# Changing a minibinder against an ArsR/SmtB family transcription factor

The target is an ArsR/SmtB family transcription factor from Actinomycetes.

Target sequence: MDADPAVPDRRPATVAEARALAHPVRLRILRLLGETDLTNRELADVLGRDPATVLHHLRQLVAAGFVEPLDVRRGRRNARERPYRSTGRSWWLSAPEEETPAGPLSEGQRGATAALAALRDELDDAGGDAVVGMARFVLHLSPTDLARLDAELLEVLDRWQLGDAERRDQPAYGGFVLLHELRPGVGPGSPAPD

Starting binder sequence: GYGVDFEEITPEAVKEIIEMVEAEFPGKNAKEMIEAFDEALAEDSPEAVIEEWLEILIEAHDYYSGGDTTSDLYKLLKKALKKVQ

Predicted starting complex, target first:
């Protein structure tokens, strides 16, 4: 292991990378492949989705560089199957700097919406006792302090990620962090804007 | 078969083929597949998406059928793919 805190510099995702990550099924595929190599059939079974649909998403993740197909192998019943592996690329990407609005949502909003949908599905699968911690808050911050908070959150996560390969015999926990502005005057009890 | 003649492979033809997959393999979800196909059409050229989805459906047929290459549906998929390649 590199003795320097070898936290690679994050880079902005390209538009193509951001679009590949902005789908709840693809985000779920990446978490599953982060745990072990899986075939299209195995992913479809876990996700409760049709194998053709999962294969479509796998092809998009391969094209964007987030997943690599492995050599075809024979399974227990002599069936041909192709395992897939996560490349780990998505951890080291930040939001794209270029916005190309294609519809009512920005790239950042599409990514956040996909992540929320994936999280809902993951919690539904994990069952009623899966939540181990939650924080919901409002903070009032200058833009400079907001940027600092964001950087500090990422630093904590990156420190824990760098040692994760040595802890793969431990239970896995998923997490999600989203910082967003609140519209002034639009909160609980506020009338809807006209 | 279904008696459908695909002289040209359009997005509508692919959707008809997806419906045939659901009819032949109970429990496969044509609505889900069509939604994914429509999403792909919004992001890429129809020609590229059509070819990709025919390849996907051929591979999926292999999973669904345990490798049956004799079915009318398999033959239809192979013929359609040849027309767009």
């Amino acid at each position: 292991m590199d003795a320097d805190p070898a936290v690679p510099d994050r880079r902005p995702a390209t538009v193509a990378e951001a679009r590949a990550l902005a789908h709840p099924v693809r985000l779920r595929i990446l978490r599953l492949l982060g745990e072990t190599d899986l075939t299209n059939r195995e992913l479809a079974d876990v996700l409760g989705r049709d194998p053709a649909t999962v294969l479509h998403h796998l092809r998009q993740l391969v094209a964007a560089g987030f997943v690599e197909p492995l050599d075809v192998r024979r399974g227990r019943r002599n069936a041909r199957e192709r395992p897939y592996r996560s490349t780990g690329r998505s951890w080291w990407l930040s939001a794209p700097e270029e916005e190309t609005p294609a519809g009512p949502l920005s790239e950042g909003q599409r990514g956040a919406t996909a992540a929320l949908a994936a999280l809902r599905d993951e919690l539904d699968d994990a069952g009623g006792d899966a939540v181990v911690g939650m924080a919901r808050f409002v903070l009032h911050l200058s833009p400079t302090d907001l940027a600092r908070l964001d950087a500090e959150l990422l630093e904590v996560l990156d420190r824990w990620q760098l040692g994760d390969a040595e802890r793969r015999d431990q239970p896995a926990y998923g997490g999600f962090v989203l910082l967003h502005e609140l519209r002034p005057g639009v909160g609980p009890g506020s009338p809807a804007p006209d | 078969g279904y008696g459908v003649d695909f002289e040209e492979i359009t997005p509508e033809a692919v959707k008809e083929i997806i419906e045939m997959v659901e009819a032949e393999f109970p429990g496969k979800n044509a609505k889900e597949m069509i939604e994914a196909f429509d999403e792909a059409l919004a992001e890429d050229s129809p020609e590229a998406v059509i070819e990709e989805w025919l390849e996907i459906l051929i591979e999926a047929h292999d999973y669904y059928s345990g490798g049956d290459t004799t079915s009318d549906l398999y033959k239809l998929l192979k013929k359609a793919l040849k027309k767009v390649q």

All structures and binding effects here are computed rather than measured, and may be mistaken.

## Trial 1: Tyr63→Glu

What happens when glutamate replaces Tyr63 in the binder's helix 3?

Prediction: The design ranks higher than the start. Tyrosine rests against target Asn40, whereas glutamate hydrogen-bonds to it and touches target Arg41 and Pro51. Binder Tyr64 also gains a hydrogen bond to the backbone of target Ala52. A negative side chain plausibly suits this polar, positive patch. This design becomes the parent sequence, the running best on which changes are made and judged.

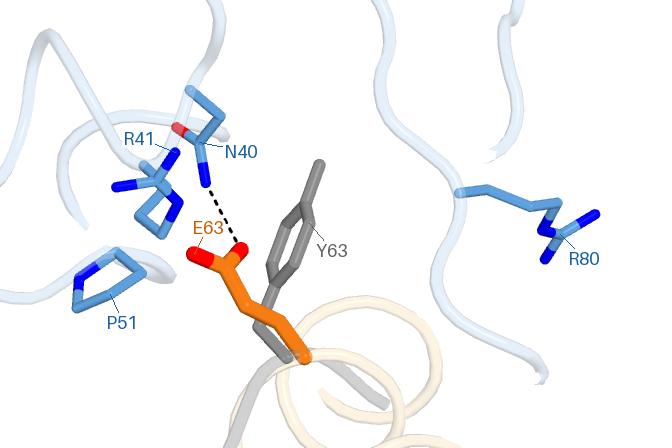
Tyr63→Glu, with the old side chain gray, the new one orange, and target Asn40, Arg41, Pro51 and Arg80 blue. These views use one predicted model apiece and draw its polar contacts as dashes; a bond that most other predictions lack is treated as absent in the text.

## Trial 2: Glu32→Gln

Does the charge on the binder's Glu32, in helix 2, matter?

Prediction: Neutral glutamine is predicted to bind worse. It stays against target Arg49 and bonded to the Asp50 backbone, but loses its packing and hydrogen bond with Thr53. Being beside an arginine probably favors the acid, which stays.

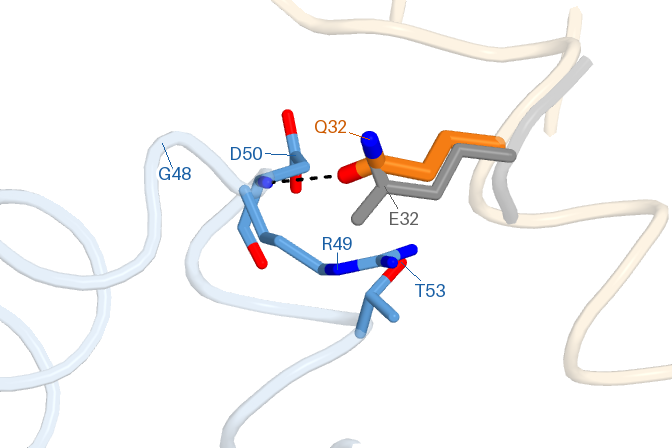
Glu32→Gln beside target Arg49, Asp50 and Thr53.

## Trial 3: Ile56→Val

How does trimming a carbon from Ile56, in binder helix 3, play out?

Prediction: The variant is expected to be a stronger binder. Valine keeps isoleucine's contacts with target Ala52, Leu55 and His56 but no longer reaches Arg59. The smaller hydrophobic group may fit more comfortably, and it is carried forward.

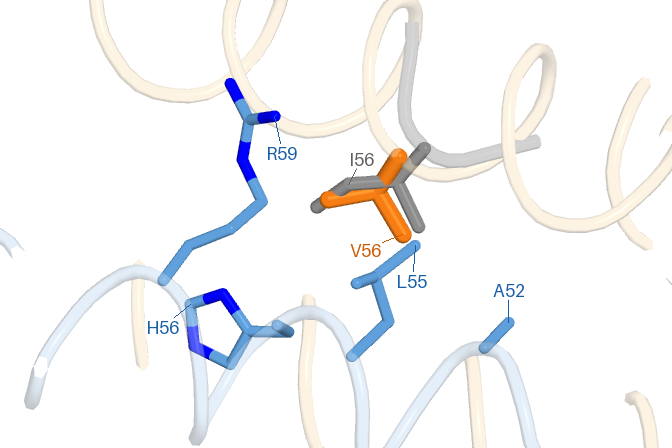
Ile56→Val with target Ala52, Leu55, His56 and Arg59.

## Trial 4: Tyr64→Ile

What if isoleucine takes the place of Tyr64 in binder helix 3?

Prediction: This ranks far lower, so tyrosine stays. Tyrosine lies against target Pro51 and hydrogen-bonds to Asp50 and the Ala52 backbone. Isoleucine makes no lasting contact, presumably because it lacks the ring's reach.

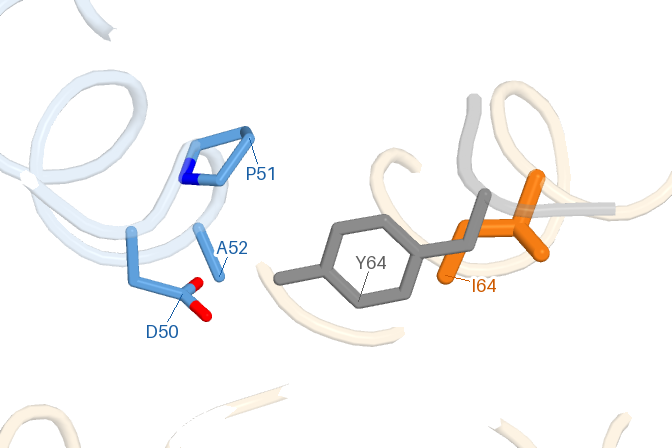
Tyr64→Ile near target Asp50, Pro51 and Ala52.

## Trial 5: Trp53→Leu

How does leucine compare with Trp53 in binder helix 3?

Prediction: It is predicted to weaken binding greatly and is dropped. Tryptophan presses against target His56, which leucine only grazes. Although new contacts appear elsewhere, binder Glu32 and Tyr64 lose hydrogen bonds, suggesting that the large ring helps seat the whole interface.

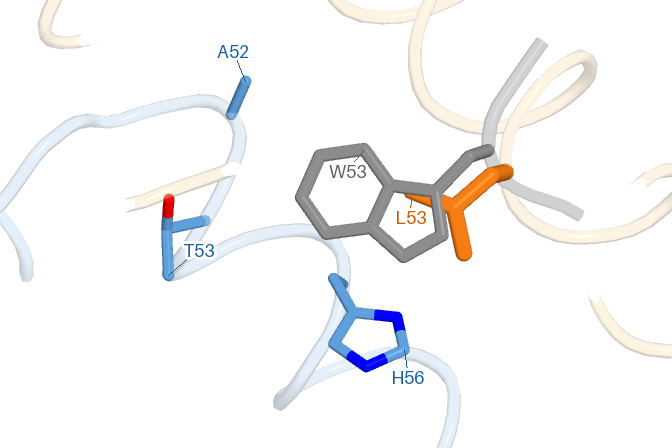
Trp53→Leu with target Ala52, Thr53 and His56.

## Trial 6: Gly66→Gln

What comes of adding a side chain at Gly66, in a binder loop?

Prediction: The design ranks lower, and glycine stays. Glycine only brushes target Arg77 and Ala79, while glutamine lies against Ala79 and hydrogen-bonds to the Arg80 backbone. These added contacts do not explain the outcome.

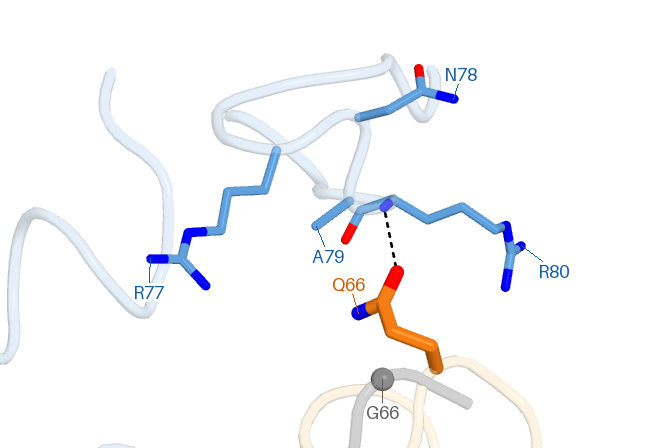
Gly66→Gln alongside target Arg77, Ala79 and Arg80.

## Trial 7: Ala60→Gly

What is the effect of removing the methyl group of Ala60, in binder helix 3?

Prediction: A much weaker binder is expected, so alanine is kept. Its contact with target Ala52 disappears, as does the salt bridge between binder Glu52 and target Arg59. Glycine may both leave a gap and loosen the helix.

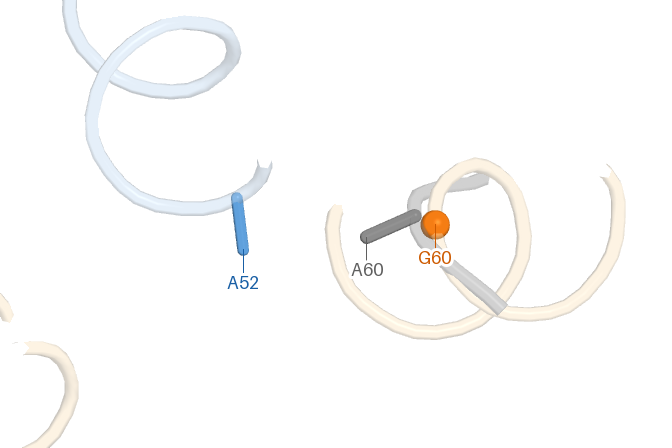
Ala60→Gly next to target Ala52.

## Trial 8: Glu63→Trp

How does a large aromatic residue fare at position 63 of binder helix 3?

Prediction: It is predicted to bind worse. Tryptophan leans on target Asn40 and Leu55, giving up glutamate's hydrogen bond to Asn40 and contact with Arg41. Together with the earlier tyrosine, this suggests that polar pairing matters more here than bulk. Glutamate remains.

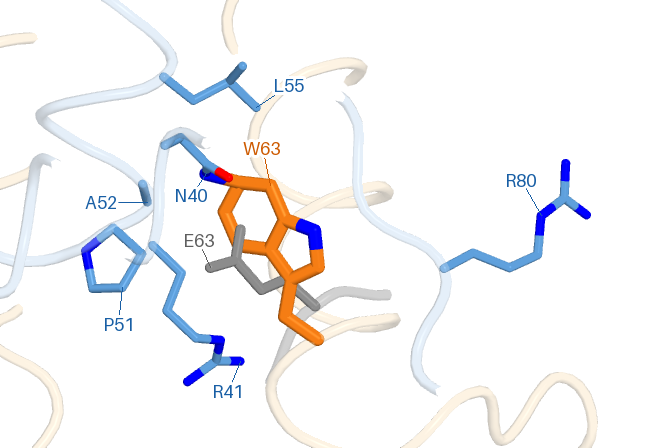
Glu63→Trp among target Asn40, Arg41, Pro51 and Leu55.

## Trial 9: Lys28→Leu

What happens when Lys28, in a binder loop, turns hydrophobic?

Prediction: The change is predicted to strengthen binding and joins the parent sequence. Lysine touches target Asp50, whereas leucine settles on Pro51, plausibly a good nonpolar match. Binder Glu52 gains contacts with target His56 and Gln60, while binder Glu32 and Tyr64 lose hydrogen bonds and Ala60 loses its contact, so the cause may not be purely local.

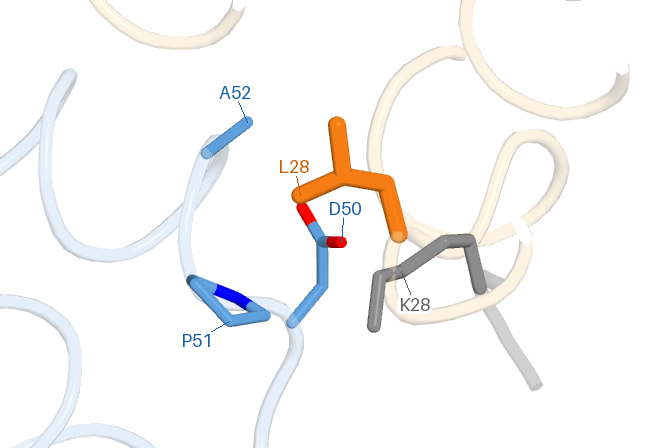
Lys28→Leu beside target Asp50, Pro51 and Ala52.

## Trial 10: Val56→Ile

With Leu28 in place, what does restoring isoleucine in binder helix 3 do?

Prediction: It ranks lower, and valine stays. Isoleucine again reaches target Arg59, while binder Glu52 stops packing against target His56. The extra carbon may crowd this region, consistent with trial 3.

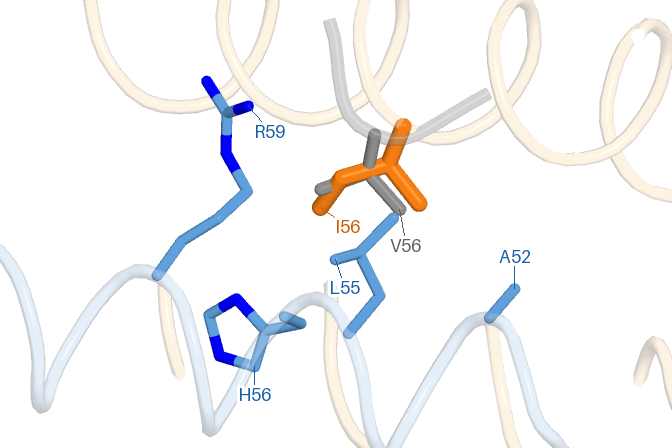
Val56→Ile with target Ala52, Leu55, His56 and Arg59.

## Trial 11: Trp53→Leu

How does this helix 3 change behave in the current parent sequence?

Prediction: Once more the design is predicted to bind far worse. Tryptophan lies against target His56, but the leucine variant cannot be placed reliably on the target, leaving no contacts to compare. Tryptophan is retained.

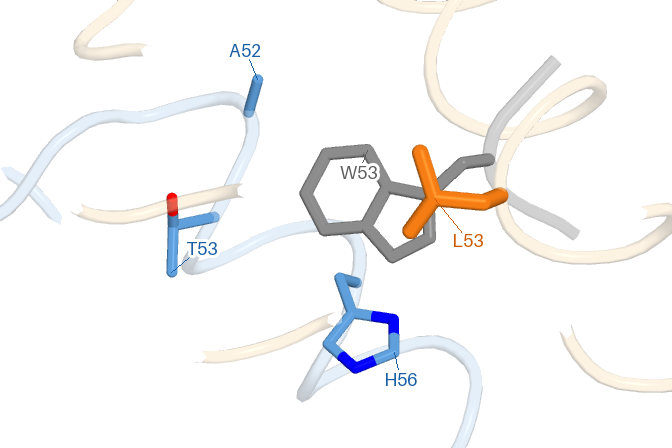
Trp53→Leu near target Ala52, Thr53 and His56.

## Trial 12: Glu52→Asp

Does the length of the acid at position 52 of binder helix 3 matter?

Prediction: The design ranks about the same, and the parent sequence stands. Aspartate packs less but preserves the hydrogen bonds to target His56 and Gln60 and the salt bridge to Arg59. The carboxylate seems to be what counts.

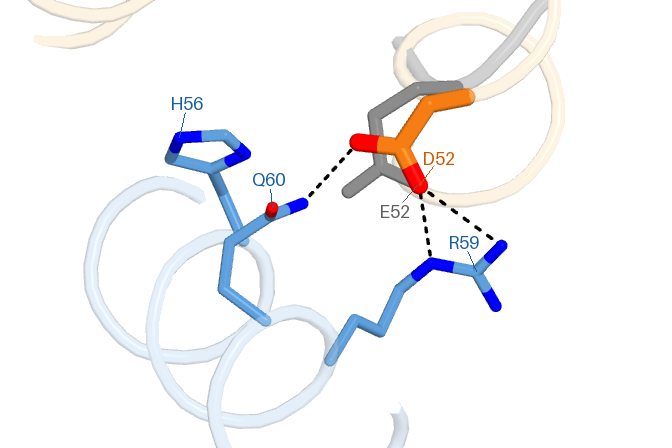
Glu52→Asp with target His56, Arg59 and Gln60.

## Trial 13: Met33→Leu

What follows from exchanging one hydrophobic residue for another in binder helix 2?

Prediction: Leucine ranks far lower and is discarded. Methionine touches target Ala52, while the variant has no dependable modelled position on the target. A flexible, unbranched chain may fit where a branched one cannot, though no contacts confirm this.

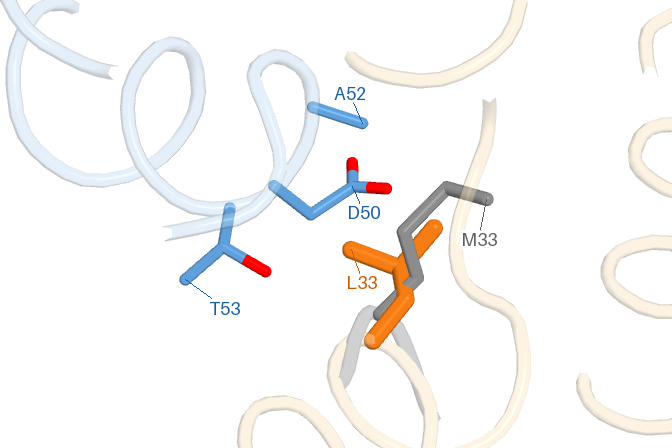
Met33→Leu beside target Asp50, Ala52 and Thr53.

## Trial 14: Asn29→His

What if histidine replaces Asn29 in a binder loop?

Prediction: Binding is expected to be essentially unchanged, and asparagine stays. Both residues touch target Asp50 and hydrogen-bond to it through their own backbone, which probably explains the tolerance.

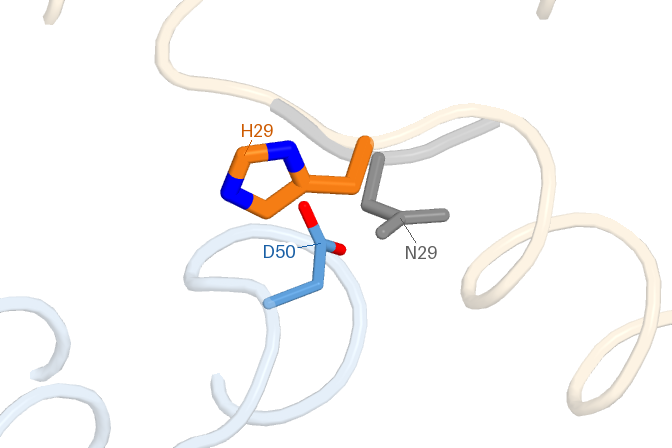
Asn29→His next to target Asp50.

## Trial 15: Tyr64→Trp

How does a larger ring do at position 64 of binder helix 3?

Prediction: It ranks roughly level with the parent sequence, which keeps tyrosine. By now tyrosine rests against target Arg41; tryptophan does too, and adds Pro51. Given the isoleucine result, an aromatic ring appears more important than the hydroxyl.

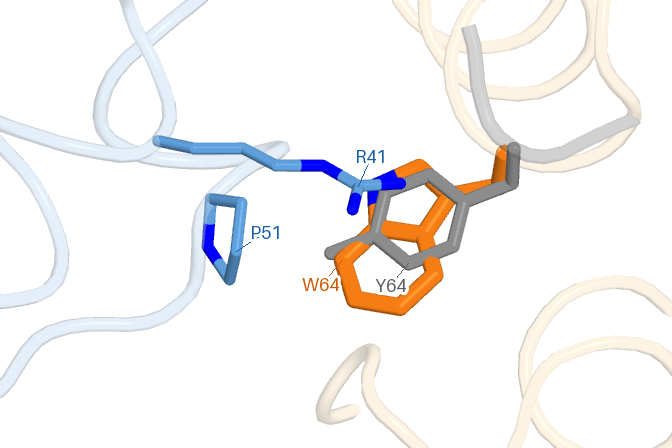
Tyr64→Trp with target Arg41 and Pro51.

## Trial 16: Glu32→Tyr

What does an aromatic residue do in place of Glu32 in binder helix 2?

Prediction: It is predicted to weaken binding and is not kept. Tyrosine still touches target Asp50 but forfeits the salt bridge to Arg49 and the hydrogen bond to the Asp50 backbone. As with glutamine, losing the charge is a likely cause.

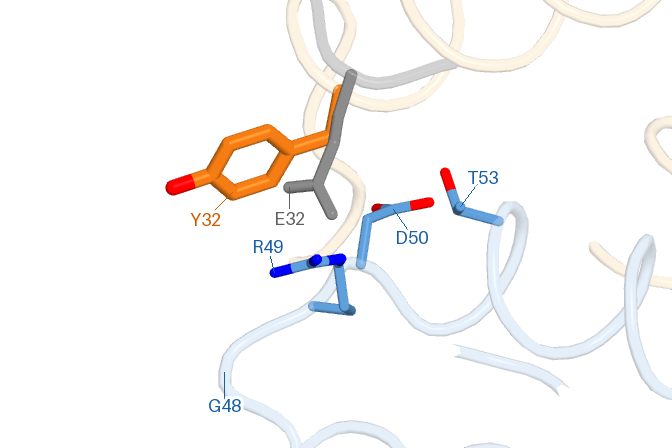
Glu32→Tyr near target Arg49, Asp50 and Thr53.

## Lys28→Leu/Ile56→Val/Tyr63→Glu

The best design overall combines these changes. It ranks far higher than the start, and its interface is predicted with confidence.

Final binder sequence: GYGVDFEEITPEAVKEIIEMVEAEFPGLNAKEMIEAFDEALAEDSPEAVIEEWLEVLIEAHDEYSGGDTTSDLYKLLKKALKKVQ

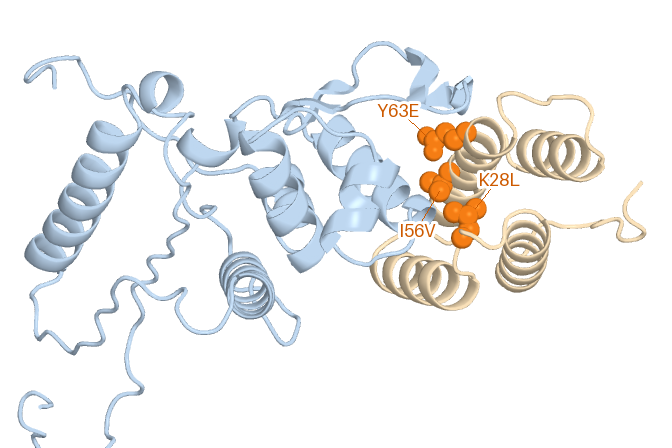
The final complex, with the target pale blue, the binder pale orange, and side chains that differ from the start as orange spheres.

## What this target wants from a binder

The predictions favor acids facing the target's arginines: binder Glu32 at Arg49, Glu or Asp at binder position 52 by Arg59, and binder Glu63 by Asn40 and Arg41. Binder Glu55, Glu59 and Asp62 also form modelled salt bridges, but no trial tests them.

For packing, the predictions favor binder Leu28 on target Pro51, Met33 on target Ala52, Trp53 on target His56, and a compact Val56 against target Ala52, Leu55 and His56. They also prefer alanine over glycine at binder position 60 and an aromatic ring at 64, while position 29 accepts asparagine or histidine.

The binder changes to avoid most are leucine at 33 or 53, glycine at 60 and isoleucine at 64. Smaller predicted penalties come with uncharged residues at 32, aromatics at 63, isoleucine at 56 and glutamine at 66, the last two despite touching more of the target.